Substitutions in an antibody Fv modelled against a DUF7662 domain

The target is a DUF7662 domain-containing protein from Alphaproteobacteria.

Target sequence: MSKYSELSFHLARLDTSVWTASFDEISHILGFPLPSSAYNYPAWWANQTGVGHTQSLAWQSAGWKTTDLDLKGQRVTFRYCGGEESNLDKVPEPAAKPPSLTIAEAKAGLAQLFGVREDQIEITIRA

Starting Fv, numbered sequentially along the heavy (H:) and light (L:) chains: VH: EVHLVESGGGLVQPGRSLRLSCAASGFTFSSRIMHWVRQAPGKGLEWVSDIFPLGGITGYADSVKGRFTVSRDNAKNSLYLQMNSLRGEDTAIYYCAKDPDRKDGPSGFAMGVWGQGTTVTVSS VL: DIQMTQSPILLSASVGDRVTITCRASQSVKKYLNWYQQRTNGSPRLLIYAASKLQSGVPSRFSGSGSGTDFTLTINSLQPDDEADYYCQQYVEPNSLTFGAGTRLEIK

All structures and outcomes here are computed predictions, and none is a laboratory measurement.

The H:Arg102Val/L:Ala50Lys mutant is predicted to bind the target worse than the starting design, which remains the baseline. H:Val102 gives up the arginine's marginal contact with target Tyr80. L:Lys50 still lies against target Asp15 and adds a hydrogen bond to the Leu14 backbone, but L:Lys31 and L:Lys53 lose their salt bridges to Asp15, and H:Ser107 its backbone bond to Leu14. Another lysine may overcrowd an acid that already has partners.

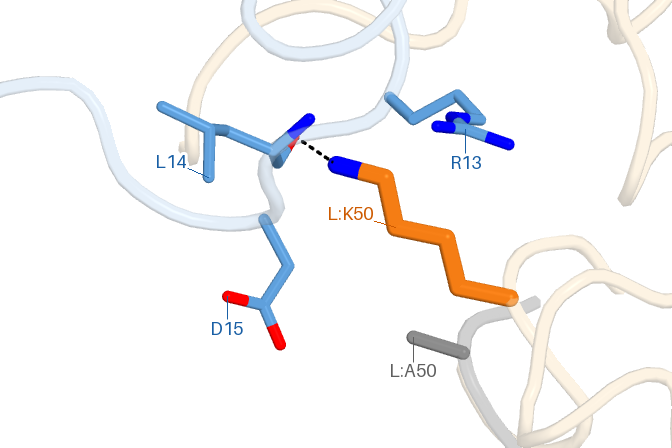
L:Ala50Lys beside target Arg13, Leu14 and Asp15, with the old side chain gray, the new one orange and target residues blue. In every panel, a dashed line is a polar contact in that particular model; a bond that most other predictions lack is treated as absent in the text.

With H:Pro106Ile/H:Ser107His, the binder is predicted to bind less tightly, and the baseline stands. In CDR-H3, H:Pro106 nestles against target Ala12, Leu14, Trp64 and Tyr80, whereas isoleucine finds no lasting partner. H:His107 trades a backbone hydrogen bond with Leu14 for glancing contacts, and the light chain loosens around Asp15. The rigid proline and small serine may shape the loop to fit here.

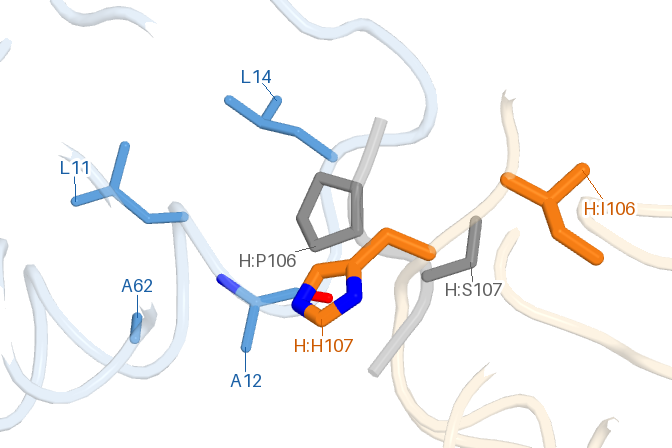
H:Pro106Ile/H:Ser107His near target Leu11, Ala12, Leu14 and Ala62, with the old binder overlaid on the new pose.

For H:Phe52Asn/H:Asp104Phe/L:Tyr91Phe, predicted affinity is far lower, and the mutant is dropped. In the baseline, H:Phe52 covers Ser8, Phe9 and Ala12 on a target helix, H:Asp104 forms backbone hydrogen bonds with Thr16 and Ser17, and L:Tyr91 rests against Arg13. The mutant cannot be placed reliably, so its contacts are unknown, although a small polar asparagine would plausibly cover the helix poorly.

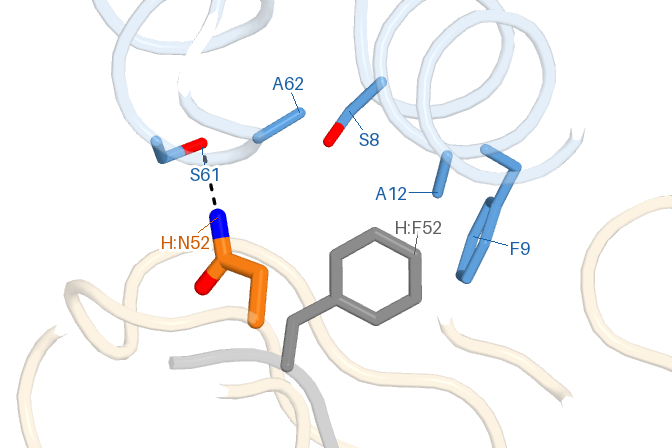
H:Phe52Asn with target Ser8, Phe9, Ala12, Ser61 and Ala62.

The H:Pro53Ile/H:Leu54Phe/H:Ile57Met mutant is predicted to bind about as well as the baseline and is not adopted. In CDR-H2, H:Ile53 keeps the contact with target Ser61, adds a backbone hydrogen bond to it and reaches Ala62. H:Phe54 exchanges Leu88 for Leu57 and Gln60, while H:Met57 exchanges Met1 for Ser5 and Ser8. This surface seems to accept varied nonpolar side chains, though gains and losses could be cancelling.

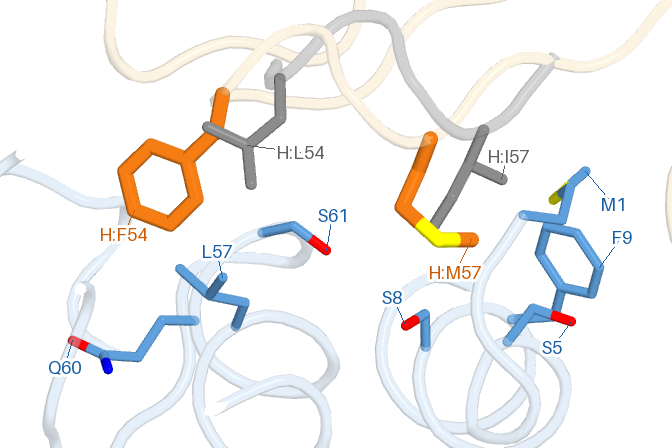
H:Leu54Phe and H:Ile57Met among target Met1, Ser5, Ser8, Phe9, Leu57, Gln60 and Ser61.

With H:Asp104Tyr/H:Ser107Phe/L:Val92Glu, the modelled binder holds the target less tightly, leaving the baseline unchanged. H:Tyr104 only grazes target Ser17, and H:Phe107 leans on Asp15. The backbone hydrogen bonds at both positions disappear, as does the L:Lys31 salt bridge. L:Glu92 merely preserves valine's backbone bond to Arg13. The aromatic rings may push CDR-H3 away from the target backbone.

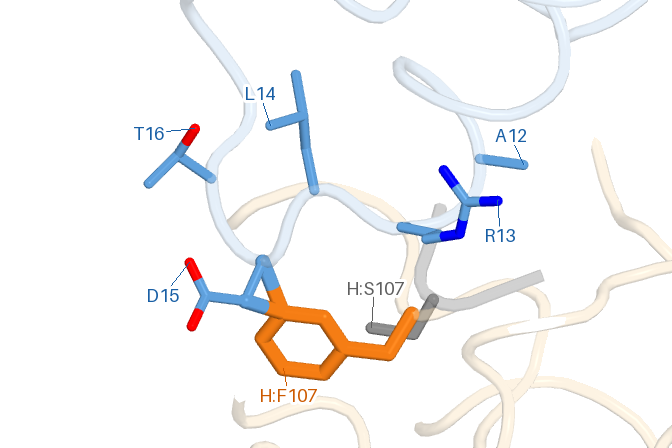
H:Ser107Phe beside target residues Ala12 to Thr16.

For H:Phe52Leu/L:Tyr91Met, computed affinity is far lower, and neither substitution is kept. Aliphatic side chains replace the rings that meet target Phe9 and Arg13, respectively, and no dependable complex emerges. Hydrophobicity alone may be insufficient at one or both sites.

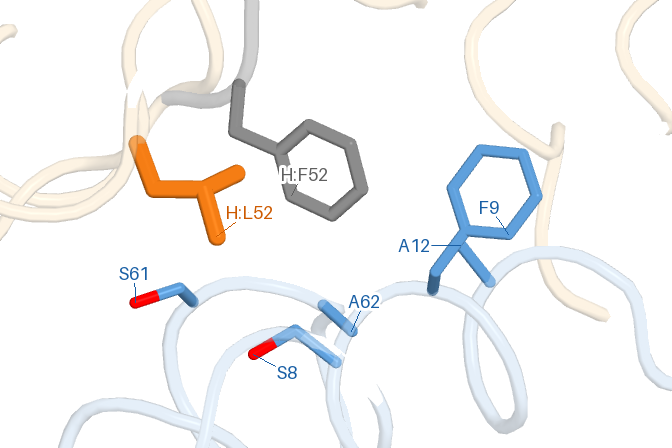
H:Phe52Leu with target Ser8, Phe9, Ala12, Ser61 and Ala62.

The H:Arg32Tyr/H:Pro53Leu mutant is predicted to bind the target better and becomes the baseline. In CDR-H1, arginine's hydrogen bonds to target Tyr80 and the Gly82 backbone give way to a tyrosine that lies on Gly83 and bonds to the Glu84 backbone. H:Leu53 adds a backbone hydrogen bond with Ser61 and contact with Ala62, and H:Phe52 now reaches Ser61. Glycine leaves room for a flat ring, and replacing proline frees a backbone amide. Either could help, although H:Ile53 makes the same contacts in a mutant with no net gain.

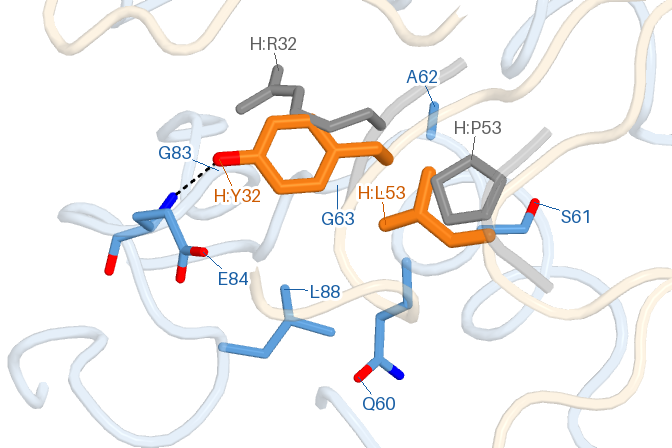
H:Pro53Leu and H:Arg32Tyr near target Gln60 to Gly63, Gly83, Glu84 and Leu88.

With H:Ile57Ser/L:Tyr32Lys, the binder is expected to bind far less tightly, so both are discarded. H:Ser57 stays against target Phe9 and gains a hydrogen bond to Ser8. L:Lys32 replaces tyrosine's packing on Arg13 with a bond to its backbone and a salt bridge to Asp15. Meanwhile, H:Leu53, H:Leu54 and H:Pro106 lose contact with Ala62, Ser61 and Leu14, respectively. The new polar bonds apparently cannot repay the lost packing.

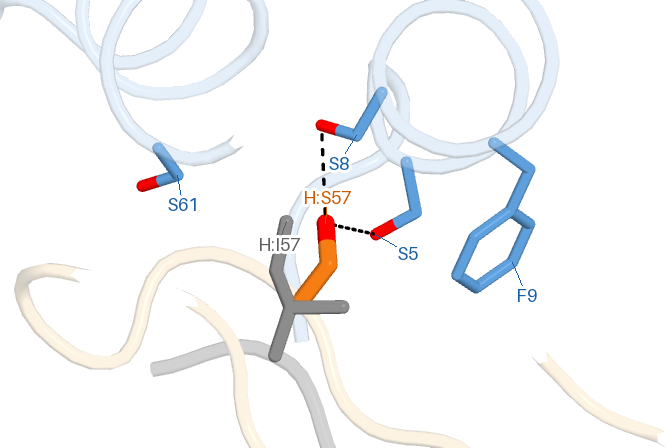
H:Ile57Ser with target Ser5, Ser8, Phe9 and Ser61.

For H:Ser31Arg/H:Ile33Glu/L:Tyr91Arg, predicted affinity is lower, and the baseline is retained. H:Arg31 extends serine's hold on target Gly83 with a bond to the Cys81 backbone, packing on Glu85 and a salt bridge to Asp89. H:Glu33 loses a faint contact with Ala12, and L:Arg91 leaves Arg13 for Phe9, perhaps through charge repulsion. The H:Gly108 backbone bond to Ala12 and the L:Lys53 salt bridge also vanish, possibly outweighing the gains.

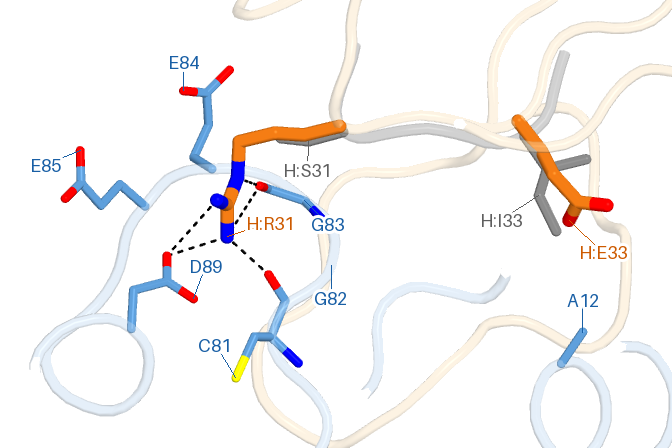
H:Ser31Arg and H:Ile33Glu with target Ala12, Cys81 to Glu85, and Asp89.

The H:Asp104Leu/L:Tyr32His mutant is predicted to bind worse and is set aside. H:Leu104 makes a backbone hydrogen bond with target Ser17, which the baseline aspartate only brushes, and L:His32 meets Arg13 as tyrosine does. H:Pro106 slips off Leu14, but the contacts otherwise do little to explain the decline.

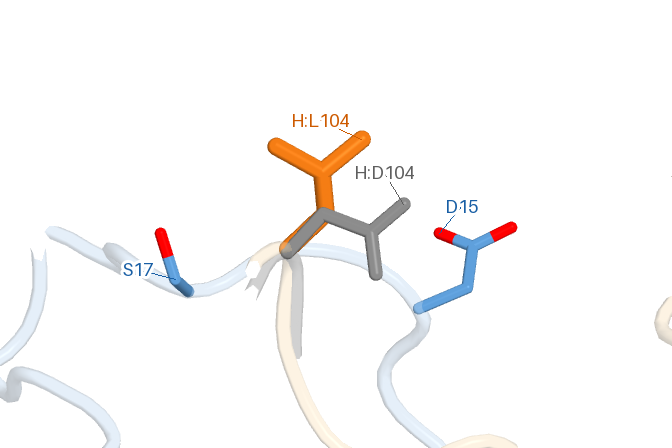
H:Asp104Leu beside target Asp15 and Ser17.

With H:Phe27Ile/H:Ser31Met/H:Leu54Met, the binder is predicted to bind far more tightly, and this becomes the baseline. H:Ile27 loses a marginal contact with target Glu84. H:Met31 keeps the backbone bond to Gly83 and spreads onto Gly82, while H:Met54 extends from Ser61 to Leu57 and Gln60. The binder repositions, and H:Arg102 now hydrogen-bonds to the Ala12 and Leu14 backbone and lies against Tyr80. H:Tyr32 gives up its Glu84 bond, and H:Phe52 and H:Leu53 leave Ser8 and Ala62, respectively. Flexible methionines may allow a closer fit that engages the arginine, but no single substitution can be credited.

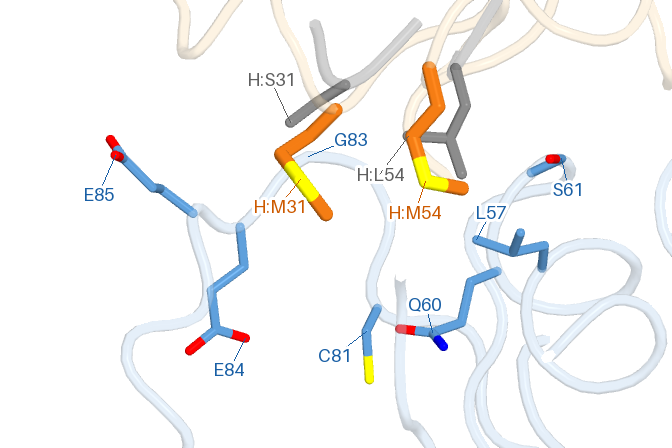
H:Ser31Met and H:Leu54Met with target Leu57, Gln60, Ser61, Cys81 and Gly83 to Glu85.

For H:Phe52Leu/H:Lys103Arg, modelled affinity is far lower, and the baseline stands. Of the phenylalanine's partners, target Phe9, Ala12, Ser61 and Ala62, leucine retains only Ser61. H:Arg103 stays on Tyr80 and reaches Cys81, but lacks lysine's contact with Gly83 and salt bridge to Glu84. Both substitutions are chemically conservative, yet side-chain shape seems to matter here.

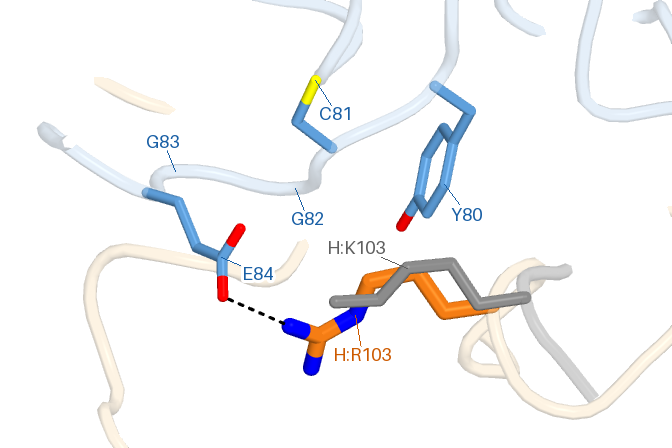
H:Lys103Arg beside target residues Tyr80 to Glu84.

The H:Ser107Gln/L:Tyr49Asp mutant is predicted to bind far worse and is dropped. H:Gln107 switches the backbone hydrogen bond from target Asp15 to Leu14 and rests against Asp15. Framework residue L:Tyr49 also packs against Asp15, whereas aspartate makes no stable contact and may be repelled. The binder moves, breaking the H:Arg102 bonds to Ala12 and Leu14 and pulling H:Lys103 off Tyr80.

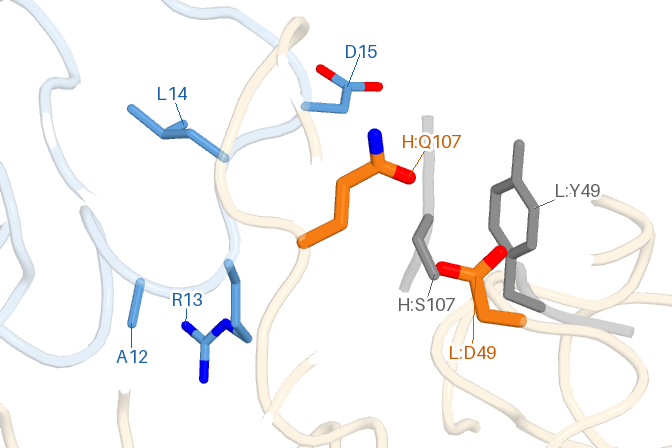
H:Ser107Gln/L:Tyr49Asp near target Ala12 to Asp15, with the old binder overlaid on the new pose.

With H:Tyr32Arg/H:Leu53Val, the binder is expected to bind less tightly, so the baseline is kept. The restored arginine only skims target Gly82 and Gly83 instead of lying on Gly83, while H:Val53 preserves leucine's contacts with Ser61. H:Asp99 gains a hydrogen bond to Tyr80, but H:Met31 leaves Gly82 and H:Arg102 loses its bonds to the target backbone. These changes suggest, without proving, that the tyrosine matters more.

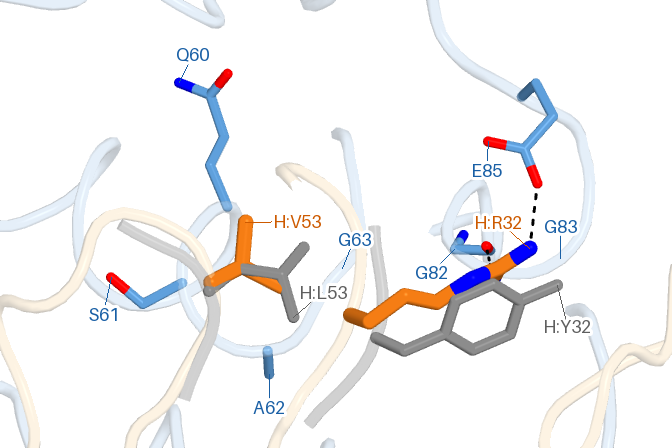
H:Leu53Val and H:Tyr32Arg near target Gln60 to Gly63, Gly82, Gly83 and Glu85.

For H:Thr28Asn/H:Ser107His, predicted affinity is far lower, and neither substitution is adopted. H:Asn28 loses threonine's contact with target Glu85. H:His107, like glutamine, packs against Asp15 and moves its backbone bond to Leu14. The binder shifts, and H:Arg102 disengages from Ala12, Leu14 and Tyr80. The recurrence suggests that bulk at H:107 disturbs the seating of CDR-H3.

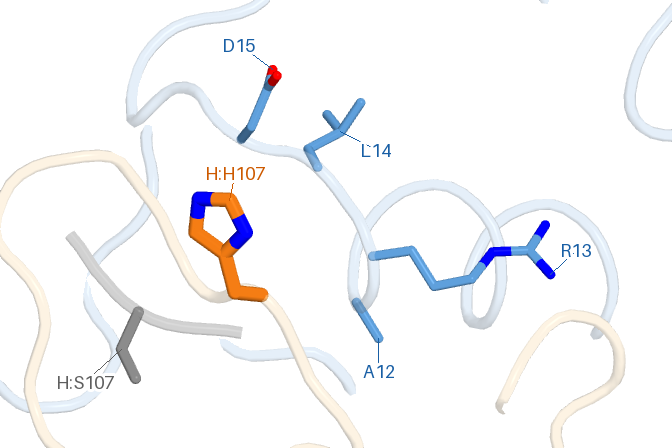
H:Ser107His near target Ala12 to Asp15, with the old binder overlaid on the new pose.

The best design carries H:Phe27Ile/H:Ser31Met/H:Arg32Tyr/H:Pro53Leu/H:Leu54Met and an unchanged light chain. It has a confidently modelled interface and is predicted to bind far better than the starting Fv.

Its sequence is: VH: EVHLVESGGGLVQPGRSLRLSCAASGITFSMYIMHWVRQAPGKGLEWVSDIFLMGGITGYADSVKGRFTVSRDNAKNSLYLQMNSLRGEDTAIYYCAKDPDRKDGPSGFAMGVWGQGTTVTVSS VL: DIQMTQSPILLSASVGDRVTITCRASQSVKKYLNWYQQRTNGSPRLLIYAASKLQSGVPSRFSGSGSGTDFTLTINSLQPDDEADYYCQQYVEPNSLTFGAGTRLEIK

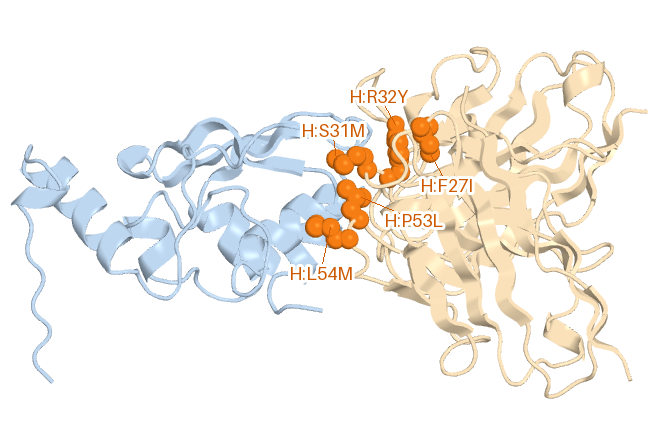
The whole final complex, with the target pale blue, the binder pale orange and side chains that differ from the start as orange spheres.

Because every mutant combines substitutions, individual preferences are inferences. Over the target's helices, the predictions favor nonpolar cover: an aromatic H:Phe52 spanning Phe9, Ala12, Ser61 and Ala62, a hydrophobic H:57 on Phe9, leucine at H:53 with a backbone bond to Ser61, and a long, flexible H:Met54 along Leu57 and Gln60. On the loop from Gly82 to Glu85, they favor packing by H:Thr28, H:Met31 and H:Tyr32, with H:Lys103 pairing with Glu84. Around Ala12 to Asp15, they favor H:Arg102 bonding to the target backbone, a small H:Ser107 next to H:Pro106, tyrosines at L:32 and L:91 against Arg13, and L:Tyr49 and L:Lys53 at Asp15.

The predictions disfavor removing these aromatic rings, enlarging H:107, replacing H:Asp104 with a bulky hydrophobic residue and adding charges near Arg13 or Asp15. A new salt bridge or hydrogen bond is no assurance of higher predicted affinity when surrounding contacts are lost.